Scientist: The target is a fimbrillin family protein.

Target sequence: MKKSFFLTAIAVSLFSLNSCSNDDDPVTPSGRDAVLKIQAGITAIDVGGTKASVVSAFPEGTNIGLFVTSGSLGDNNNSYKENDNALSVFRNGIWNQTPEIRLTGDNATVYAYYPYSSNNTDGRSVFVDHATQQDYMYGTHTPGQSAINKDNPAVSLTMKHAMALVQFNISKFNYPWSGKLTRIEIANTDKKTIIYNEGTMDISTGIIKNTEGKNRPATLQTYSDVHPLLTIPEKPSQSEAEFLKVFVLPVSSTGAEGDVVFKFTIDERIYTWKVPANTAWKGGTKNTYTVTISGSSLKIGNVNISDWTGGISANLIITD

Starting binder: MEEEVRVIRDDDDYRYVLVRKDGFIFLRIRRKENGGTLYIYLGPDGDRAEIELYLRLRGVYLD

Predicted structure:
């Protein structure tokens, strides 16, 4: 806290060492380039149960990738093309690019995505894969900002969730065994190609184009020989449901009933539930299923669909 | 320079390694097909509770 104030004072003092002479006159219409500054103004989730504040949504050390463009994303005549897929690291309240991104008189649009990968060379085609179970995000300028260029080099970004979240609140009733849940799958049946495990995201829209032939299930599982994902409680529990979130590439429609299934591995037995016809899991939504295991069967009650984007926060650890 | 702390998972498509870098802990996920690498920040070195929470959501428990 005192260090942030000290850093601010040092930056001001650095130019004050020259008194009022030159170098970095605040109003310089010259041809001098300016360094892009990404403010820590990623807006936190402003949800009803949490008091709103302006905070960074990304913790210290977070990596994002940047594409800076003087026109539409992917244009061949982009005067900022040398900065494609720039790494930006959040450190000391500042998004740091190395090397620095220089802005000219051309208006710049900054696009960002999370998590960063060095192999992403095209901002219209950023790789996503639900096998990693990561909260892929995308974003650009927070609305209402002036044009960004050498004369106005500071930008605030708003990030959104690209994936769909399928969450389970599972409990047991008249179930005679321990209730050790070790795996959840969301899977195609009969060679259906509804669930895709890989795609490419256009970071200007967050739209994911599925990769043909990549139809593995979305899976959440324990990798421990002794610890389950969850010991299923006897009553529904919102806090326990926070551990049972499965990221999927968005699905506009599941097709016929049972073309997609949920599979739960509980006490080493697999329980299968047929997803209803025409189910949709849209990007940026959270789809919560209430599940009861009773005797030897599953019963799934009402689904609750809510916006996952109830803020702009990229609280990566909580949302997993 | 990063230090590999623990291999979390090594499957046909990805290798997941817990790494320490510059006083922080990351989950490094490397795609075997092309070497594409994700770094997922987990917390400062020594913030065991937050790291364990994230890993537990993946079924991983630290000893």
């Amino acid at each position: 806290m005192k260090k942030s104030f000290f850093l601010t004072a040092i930056a001001v003092s650095l130019f004050s060492l020259n008194s009022c002479s030159n170098d970095d006159d605040p109003v310089t219409p010259s041809g001098r380039d300016a360094v892009l500054k990404i403010q820590a103004g990623i807006t936190a989730i402003d949800v009803g149960g949490t008091k709103a504040s302006v905070v960074s949504a990304f913790p210290e050390g977070t990596n994002i990738g940047l594409f800076v463009t003087s026109g539409s994303l992917g244009d061949n005549n982009n005067s900022y093309k040398e900065n494609d897929n720039a790494l930006s690291v959040f450190r000391n309240g500042i998004w740091n690019q190395t090397p620095e991104i220089r802005l000219t008189g051309d208006n710049a649009t900054v696009y960002a995505y999370y998590p960063y990968s060095s192999n992403n060379t095209d901002g219209r085609s950023v790789f996503v894969d639900h096998a990693t179970q990561q909260d892929y995000m995308y974003g650009t300028h927070t609305p209402g900002q002036s044009a960004i260029n050498k004369d106005n080099p500071a930008v605030s970004l708003t990030m959104k969730h690209a994936m769909a979240l399928v969450q389970f609140n599972i409990s047991k009733f008249n179930y005679p065994w321990s209730g050790k849940l070790t795996r959840i799958e969301i899977a195609n049946t009969d060679k259906k190609t509804i669930i895709y495990n890989e795609g490419t995201m256009d970071i200007s829209t967050g739209i994911i184009k599925n990769t043909e032939g990549k139809n593995r299930p979305a899976t959440l599982q324990t990798y421990s020989d002794v610890h389950p994902l969850l010991t299923i409680p006897e009553k529904p529990s919102q806090s326990e449901a926070e551990f049972l979130k499965v990221f999927v590439l968005p699905v506009s429609s599941t097709g016929a009933e049972g073309d997609v299934v949920f599979k739960f591995t509980i006490d080493e037995r697999i329980y299968t539930w047929k997803v209803p016809a025409n189910t949709a899991w849209k990007g940026g939504t959270k789809n919560t299923y209430t599940v009861t295991i009773s005797g030897s069967s599953l019963k799934i009650g009402n689904v609750n669909i809510s916006d996952w984007t109830g803020g702009i926060s990229a609280n990566l650890i909580i949302t997993d | 320079m990063e230090e590999e702390v623990r291999v979390i998972r090594d499957d046909d498509d990805y290798r997941y390694v817990l790494v320490r870098k510059d006083g922080f802990i990351f989950l490094r996920i490397r795609r075997k097909e092309n070497g594409g690498t994700l770094y997922i920040y987990l917390g400062p070195d020594g913030d065991r509770a937050e790291i364990e929470l994230y890993l537990r959501l993946r079924g991983v428990y630290l000893d």

All structures and binding effects here are computed predictions, not experimental measurements.

The first step is R9V/G35S. In the binder's first strand, Arg9 rests against target Tyr223 and hydrogen-bonds to it, while Gly35, in the fourth, grazes target Asn119. What happens?

Colleague: Computed binding goes down, so the starting design remains the baseline. The variant cannot be placed reliably on the target. Valine may be too short to reach Tyr223, but either substitution could be responsible.

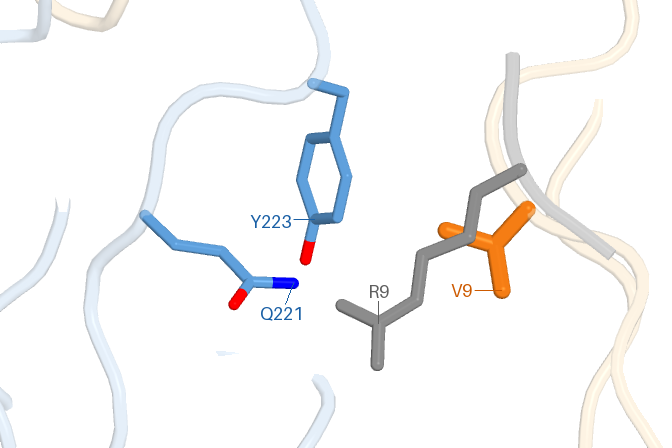
R9V on the earlier pose, with the old side chain gray, the new one orange, and target Gln221 and Tyr223 blue. Each close-up shows one of several predicted models, with close polar atoms joined by dashes; only those that persist from model to model count as bonds in the text.

Scientist: What about E50I? Glu50, in the binder's helix, only brushes target Ile317.

Colleague: The prediction is essentially unchanged, and the baseline stays. Ile50 finds no stable partner. The binder shifts, losing its Tyr41 hydrogen bond to target Glu60 and its Leu57 contact with target Phe243, at no apparent cost.

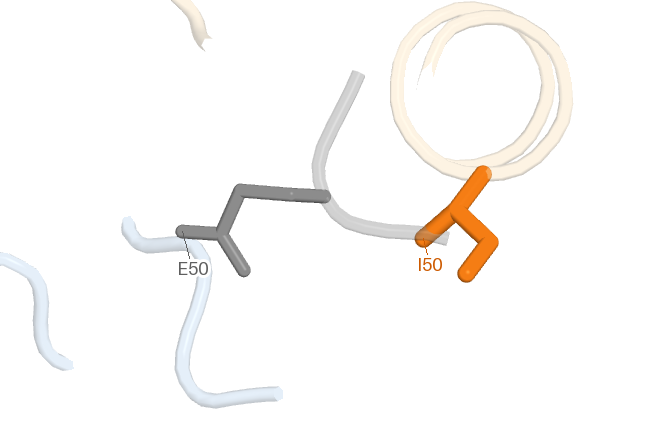
E50I, with the old binder overlaid on the new pose.

Scientist: N34Y/Y54K replaces two hydrogen-bonding binder residues: loop Asn34, paired with target Asn119, and helix Tyr54, paired with target Gln134. How does it fare?

Colleague: It brings a large predicted loss and is dropped. No dependable binding geometry emerges, so the contacts cannot tell us which substitution hurts.

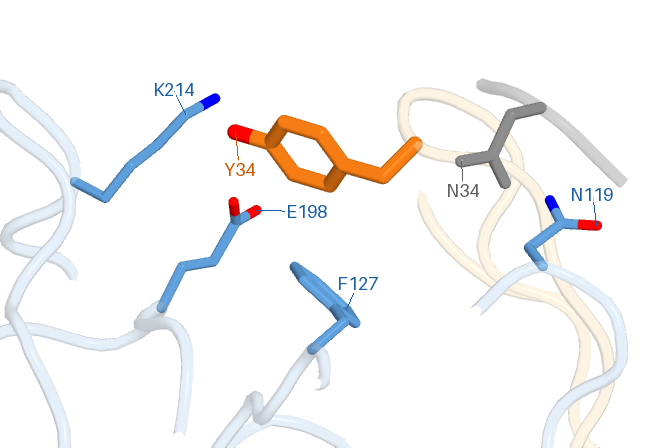
N34Y on the earlier pose, with target Asn119, Phe127, Glu198 and Lys214.

Scientist: And G36Q? Gly36, in the binder's fourth strand, lightly touches target Ser117 and Asn119.

Colleague: That is a predicted loss, so the baseline holds. The binder's position becomes uncertain. Perhaps a flexible polar side chain takes up room here without fitting the surface.

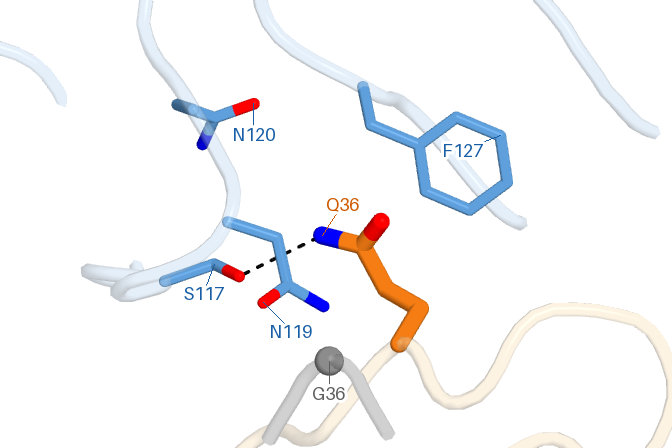
G36Q beside target Ser117, Asn119, Asn120 and Phe127.

Scientist: F26Y/G36Y changes that same glycine along with Phe26, which lies against target Gly61 from the binder's third strand. What is the result?

Colleague: Computed binding goes up sharply, making this the baseline. Binder Tyr26 hydrogen-bonds to the Gly61 backbone. Tyr36 lies against target Ser117, Asn119 and Phe127, and hydrogen-bonds to Asn120 and the Phe127 backbone. A ring tipped with a hydroxyl plausibly suits this partly aromatic, partly polar patch, though the gain belongs to the pair.

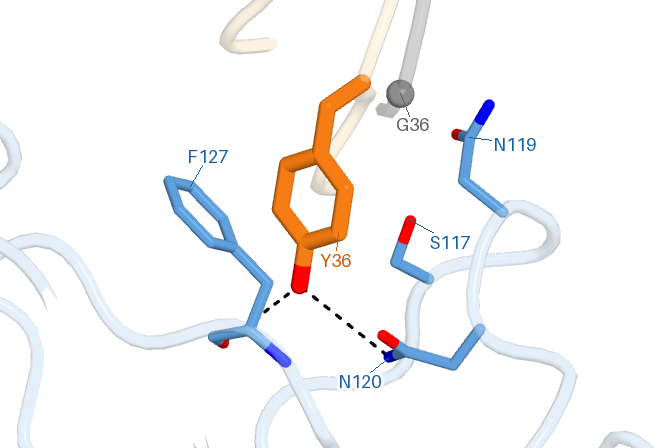
G36Y with target Ser117, Asn119, Asn120 and Phe127.

Scientist: What if Y36K puts lysine in place of that ring and its hydrogen bonds?

Colleague: The predicted loss is large, with no trustworthy placement, and Tyr36 stays. This single substitution shows that the position matters, probably because lysine cannot reproduce the ring's flat packing surface.

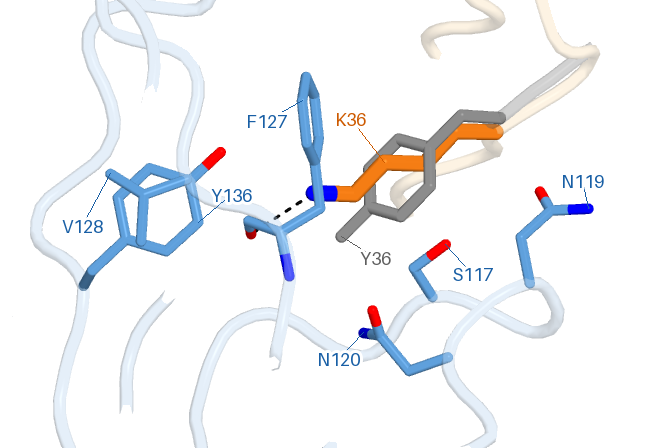
Y36K among target Ser117, Asn119, Asn120, Phe127, Val128 and Tyr136.

Scientist: Y36R/L57F replaces the same tyrosine, plus binder Leu57, a helix residue now touching target Leu316. How does that compare?

Colleague: Computed binding goes down steeply, and neither is kept. The modelled complex is too uncertain to read. Losing Tyr36 is a likely cause, although Phe57 may contribute.

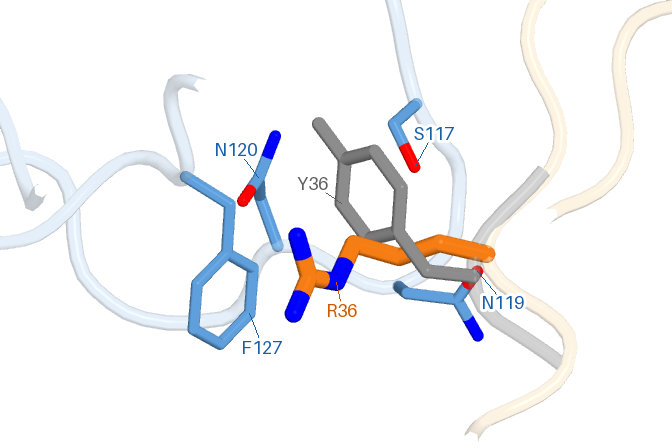
Y36R near target Ser117, Asn119, Asn120 and Phe127.

Scientist: In R9E/G59D, both old binder residues hydrogen-bond to target Tyr223, with loop Gly59 doing so backbone to backbone. What follows?

Colleague: A predicted loss, leaving the baseline in place. Glu9 still touches Tyr223, but both hydrogen bonds disappear as the binder shifts. Asp59 meets target Ser224, while binder Tyr61 loses its hold on that loop. The pair seems to disturb this whole edge of the interface.

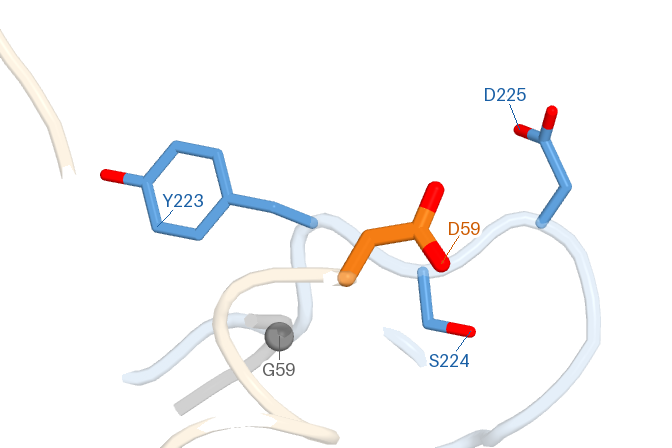
G59D with target Tyr223, Ser224 and Asp225, the old binder overlaid on the new pose.

Scientist: Next is I40L/Y61F. The binder's fourth-strand Ile40 contacts target Pro115 and Gln134. Its loop Tyr61 sits against target Ser224 and His227 and hydrogen-bonds to the Pro228 backbone.

Colleague: Computed binding goes down, so both are discarded. Leu40 only skims target Tyr114 and Gln134. Phe61 touches target His227 and Asp320 but lacks the Pro228 bond, and the shifted binder also loses Gly59's backbone bond. Isoleucine's branching, tyrosine's hydroxyl or both may help seat it.

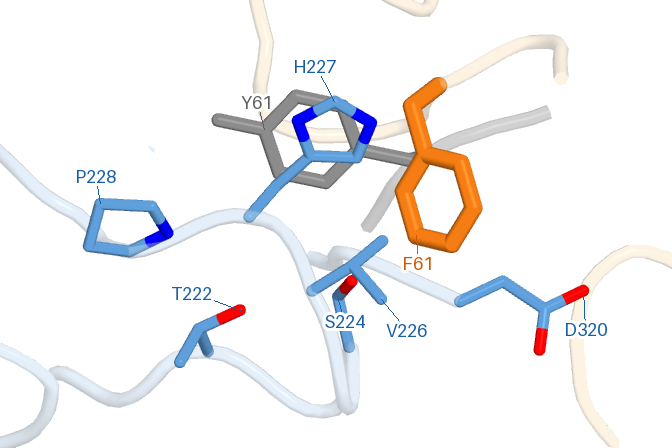
Y61F with target Ser224, His227, Pro228 and Asp320.

Scientist: How about Y36R/L57Q, changing the binder's tyrosine on the target's Phe127 patch and its leucine beside target Leu316?

Colleague: This step gives a large predicted loss and is set aside. Arg36 touches Phe127 and forms a salt bridge with target Glu198, while binder Arg31 loses its Phe127 contact. Gln57 hardly reaches target Ile317 and Ile318. The new charge pair apparently cannot replace tyrosine's fit, though Gln57 may share the blame.

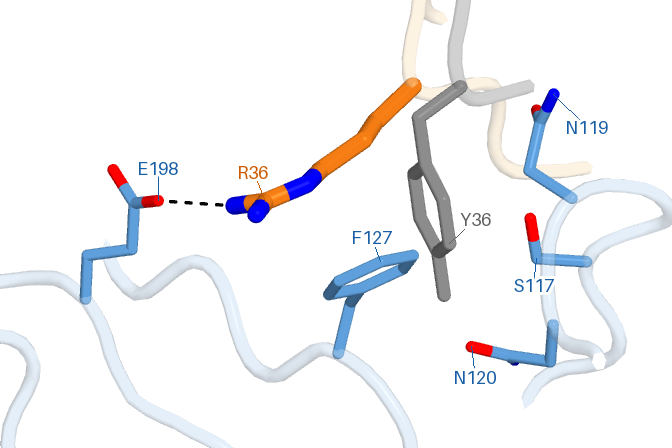
Y36R alongside target Ser117, Asn119, Asn120, Phe127 and Glu198.

Scientist: Consider F24V/Y41P. The binder's third-strand Phe24 leans on target Glu60 and Arg91. Its fourth-strand Tyr41 covers target Pro59, Glu60 and Gly61, hydrogen-bonding to the Glu60 backbone.

Colleague: The pair yields a predicted gain and becomes the baseline. Val24 keeps both neighbours, and Pro41 nestles against target Pro59, Gly61 and Thr62 without the hydrogen bond. Binder Tyr36 gains a hydrogen bond to target Tyr136, and Leu38 reaches target Thr132, although Asp13 loses its salt bridge to target Arg216. Smaller side chains may let the sheet settle better.

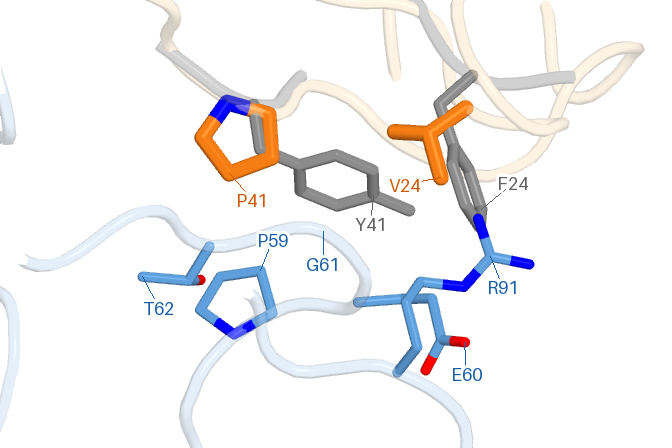
F24V/Y41P with target Pro59, Glu60, Gly61, Thr62 and Arg91.

Scientist: What does Y54Q do alone? That is the binder's helix tyrosine, hydrogen-bonded to target Gln134.

Colleague: Computed binding goes up, and Gln54 joins the baseline. It has no lasting target contact itself, but binder Leu53, Arg56 and Leu57 now gather against target Phe243. Removing the ring may let the helix approach. The earlier lysine also removed it, but carried a charge and came with N34Y.

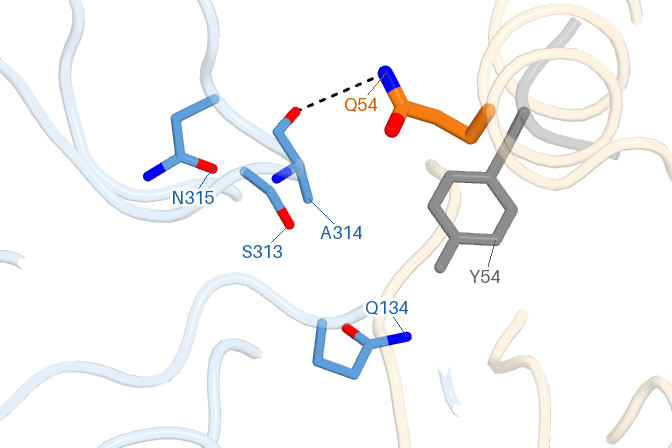
Y54Q near target Gln134, Ser313, Ala314 and Asn315.

Scientist: And V24E/R31F? Binder Val24 touches target Glu60. Arg31, in the binder's third strand, lies on target Phe127 and forms salt bridges with Asp129 and Glu198, close to the target's positive Lys214.

Colleague: A large predicted loss keeps the baseline as it is. Glu24 pairs with target Arg91 but sits near negative Glu60. Phe31 contacts target Phe127, Asp129 and Thr132 without salt bridges, and binder Tyr14 loses its hydrogen bond to Asp129. Poorer charge matching at either site could explain it.

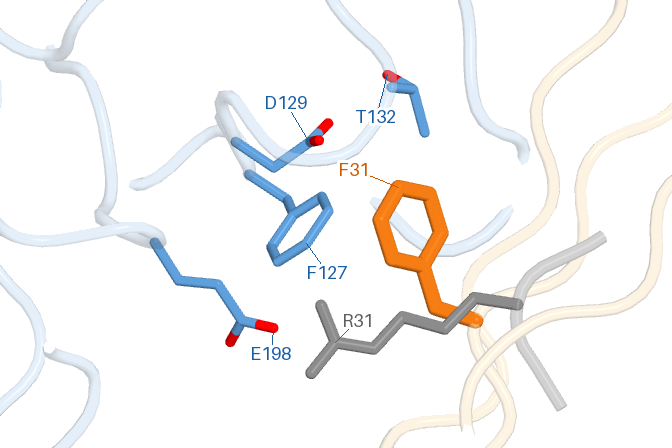
R31F with target Phe127, Asp129, Thr132 and Glu198.

Scientist: R9Y/R31W replaces that same arginine and the one bonded to target Tyr223. Where does it land?

Colleague: Computed binding goes down, and both arginines stay. Tyr9 touches Tyr223 without a hydrogen bond. Trp31 covers target Phe127, Asp129 and Thr132 and hydrogen-bonds to Asp129, while the binder's helix loses some contact with target Phe243. Neutral rings seem not to make up for the arginines' polar interactions.

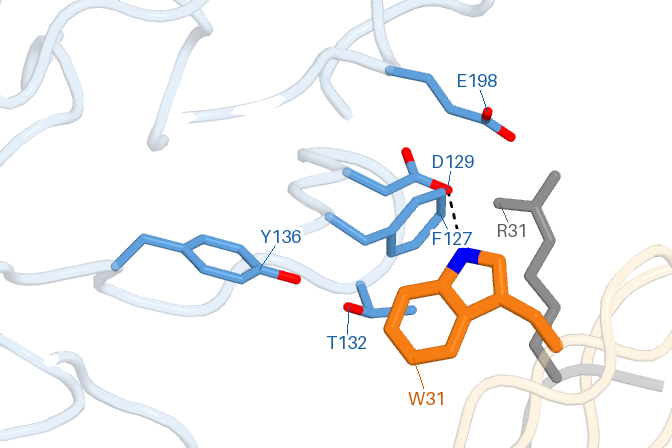
R31W among target Phe127, Asp129, Thr132, Tyr136 and Glu198.

Scientist: What of N34I/L57M? The binder's loop Asn34 now just brushes target Asn119 and Phe127, and its helix Leu57 rests on target Phe243.

Colleague: Predicted binding stays about level, so the baseline is retained. Ile34 meets Phe127 as binder Arg31 loses that contact, and Met57 keeps Phe243. These look like even exchanges.

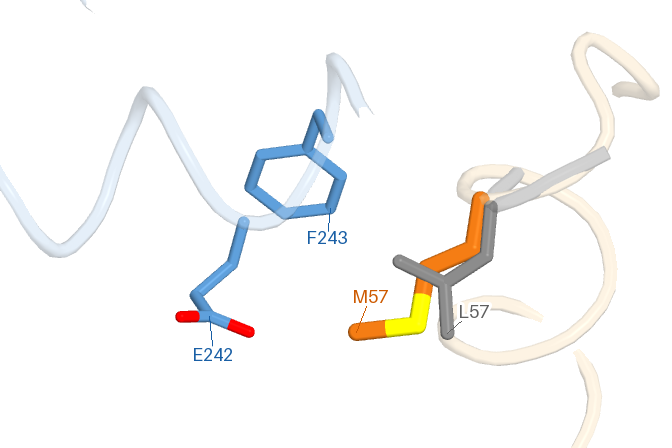
L57M beside target Glu242 and Phe243.

Scientist: Which design is best overall?

Colleague: The one carrying F24V/F26Y/G36Y/Y41P/Y54Q, a large predicted gain over the start, with a confidently modelled interface.

Its sequence: MEEEVRVIRDDDDYRYVLVRKDGVIYLRIRRKENGYTLYIPLGPDGDRAEIELQLRLRGVYLD

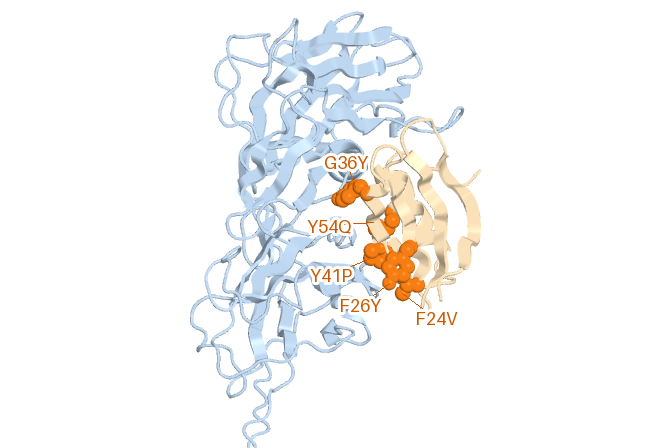
The whole final complex, with the target pale blue, the binder pale orange and side chains that differ from the start as orange spheres.

Scientist: So what does this target want from a binder?

Colleague: The predictions favor tyrosine at binder position 36, packing and hydrogen-bonding around target Ser117, Phe127 and Tyr136. Nearby, they favor positive Arg31 facing the target's acidic Asp129 and Glu198. On the target loop from Tyr223 to Pro228, they favor hydrogen bonds from binder Arg9, Gly59 and Tyr61.

In the sheet, the preferred binder has compact Val24 and Pro41 and hydrogen-bonding Tyr26 around target Glu60 to Thr62, plus branched Ile40 against target Pro115. In the helix, glutamine is favored over tyrosine at 54, with a hydrophobic leucine or methionine at 57 meeting target Phe243.

The predictions argue against glutamine, lysine or arginine at 36, aromatics at 31, acids at 9, 24 or 59, and even the conservative I40L/Y61F. Of these preferences, only those at 36 and 54 rest on single substitutions, so the rest are less certain.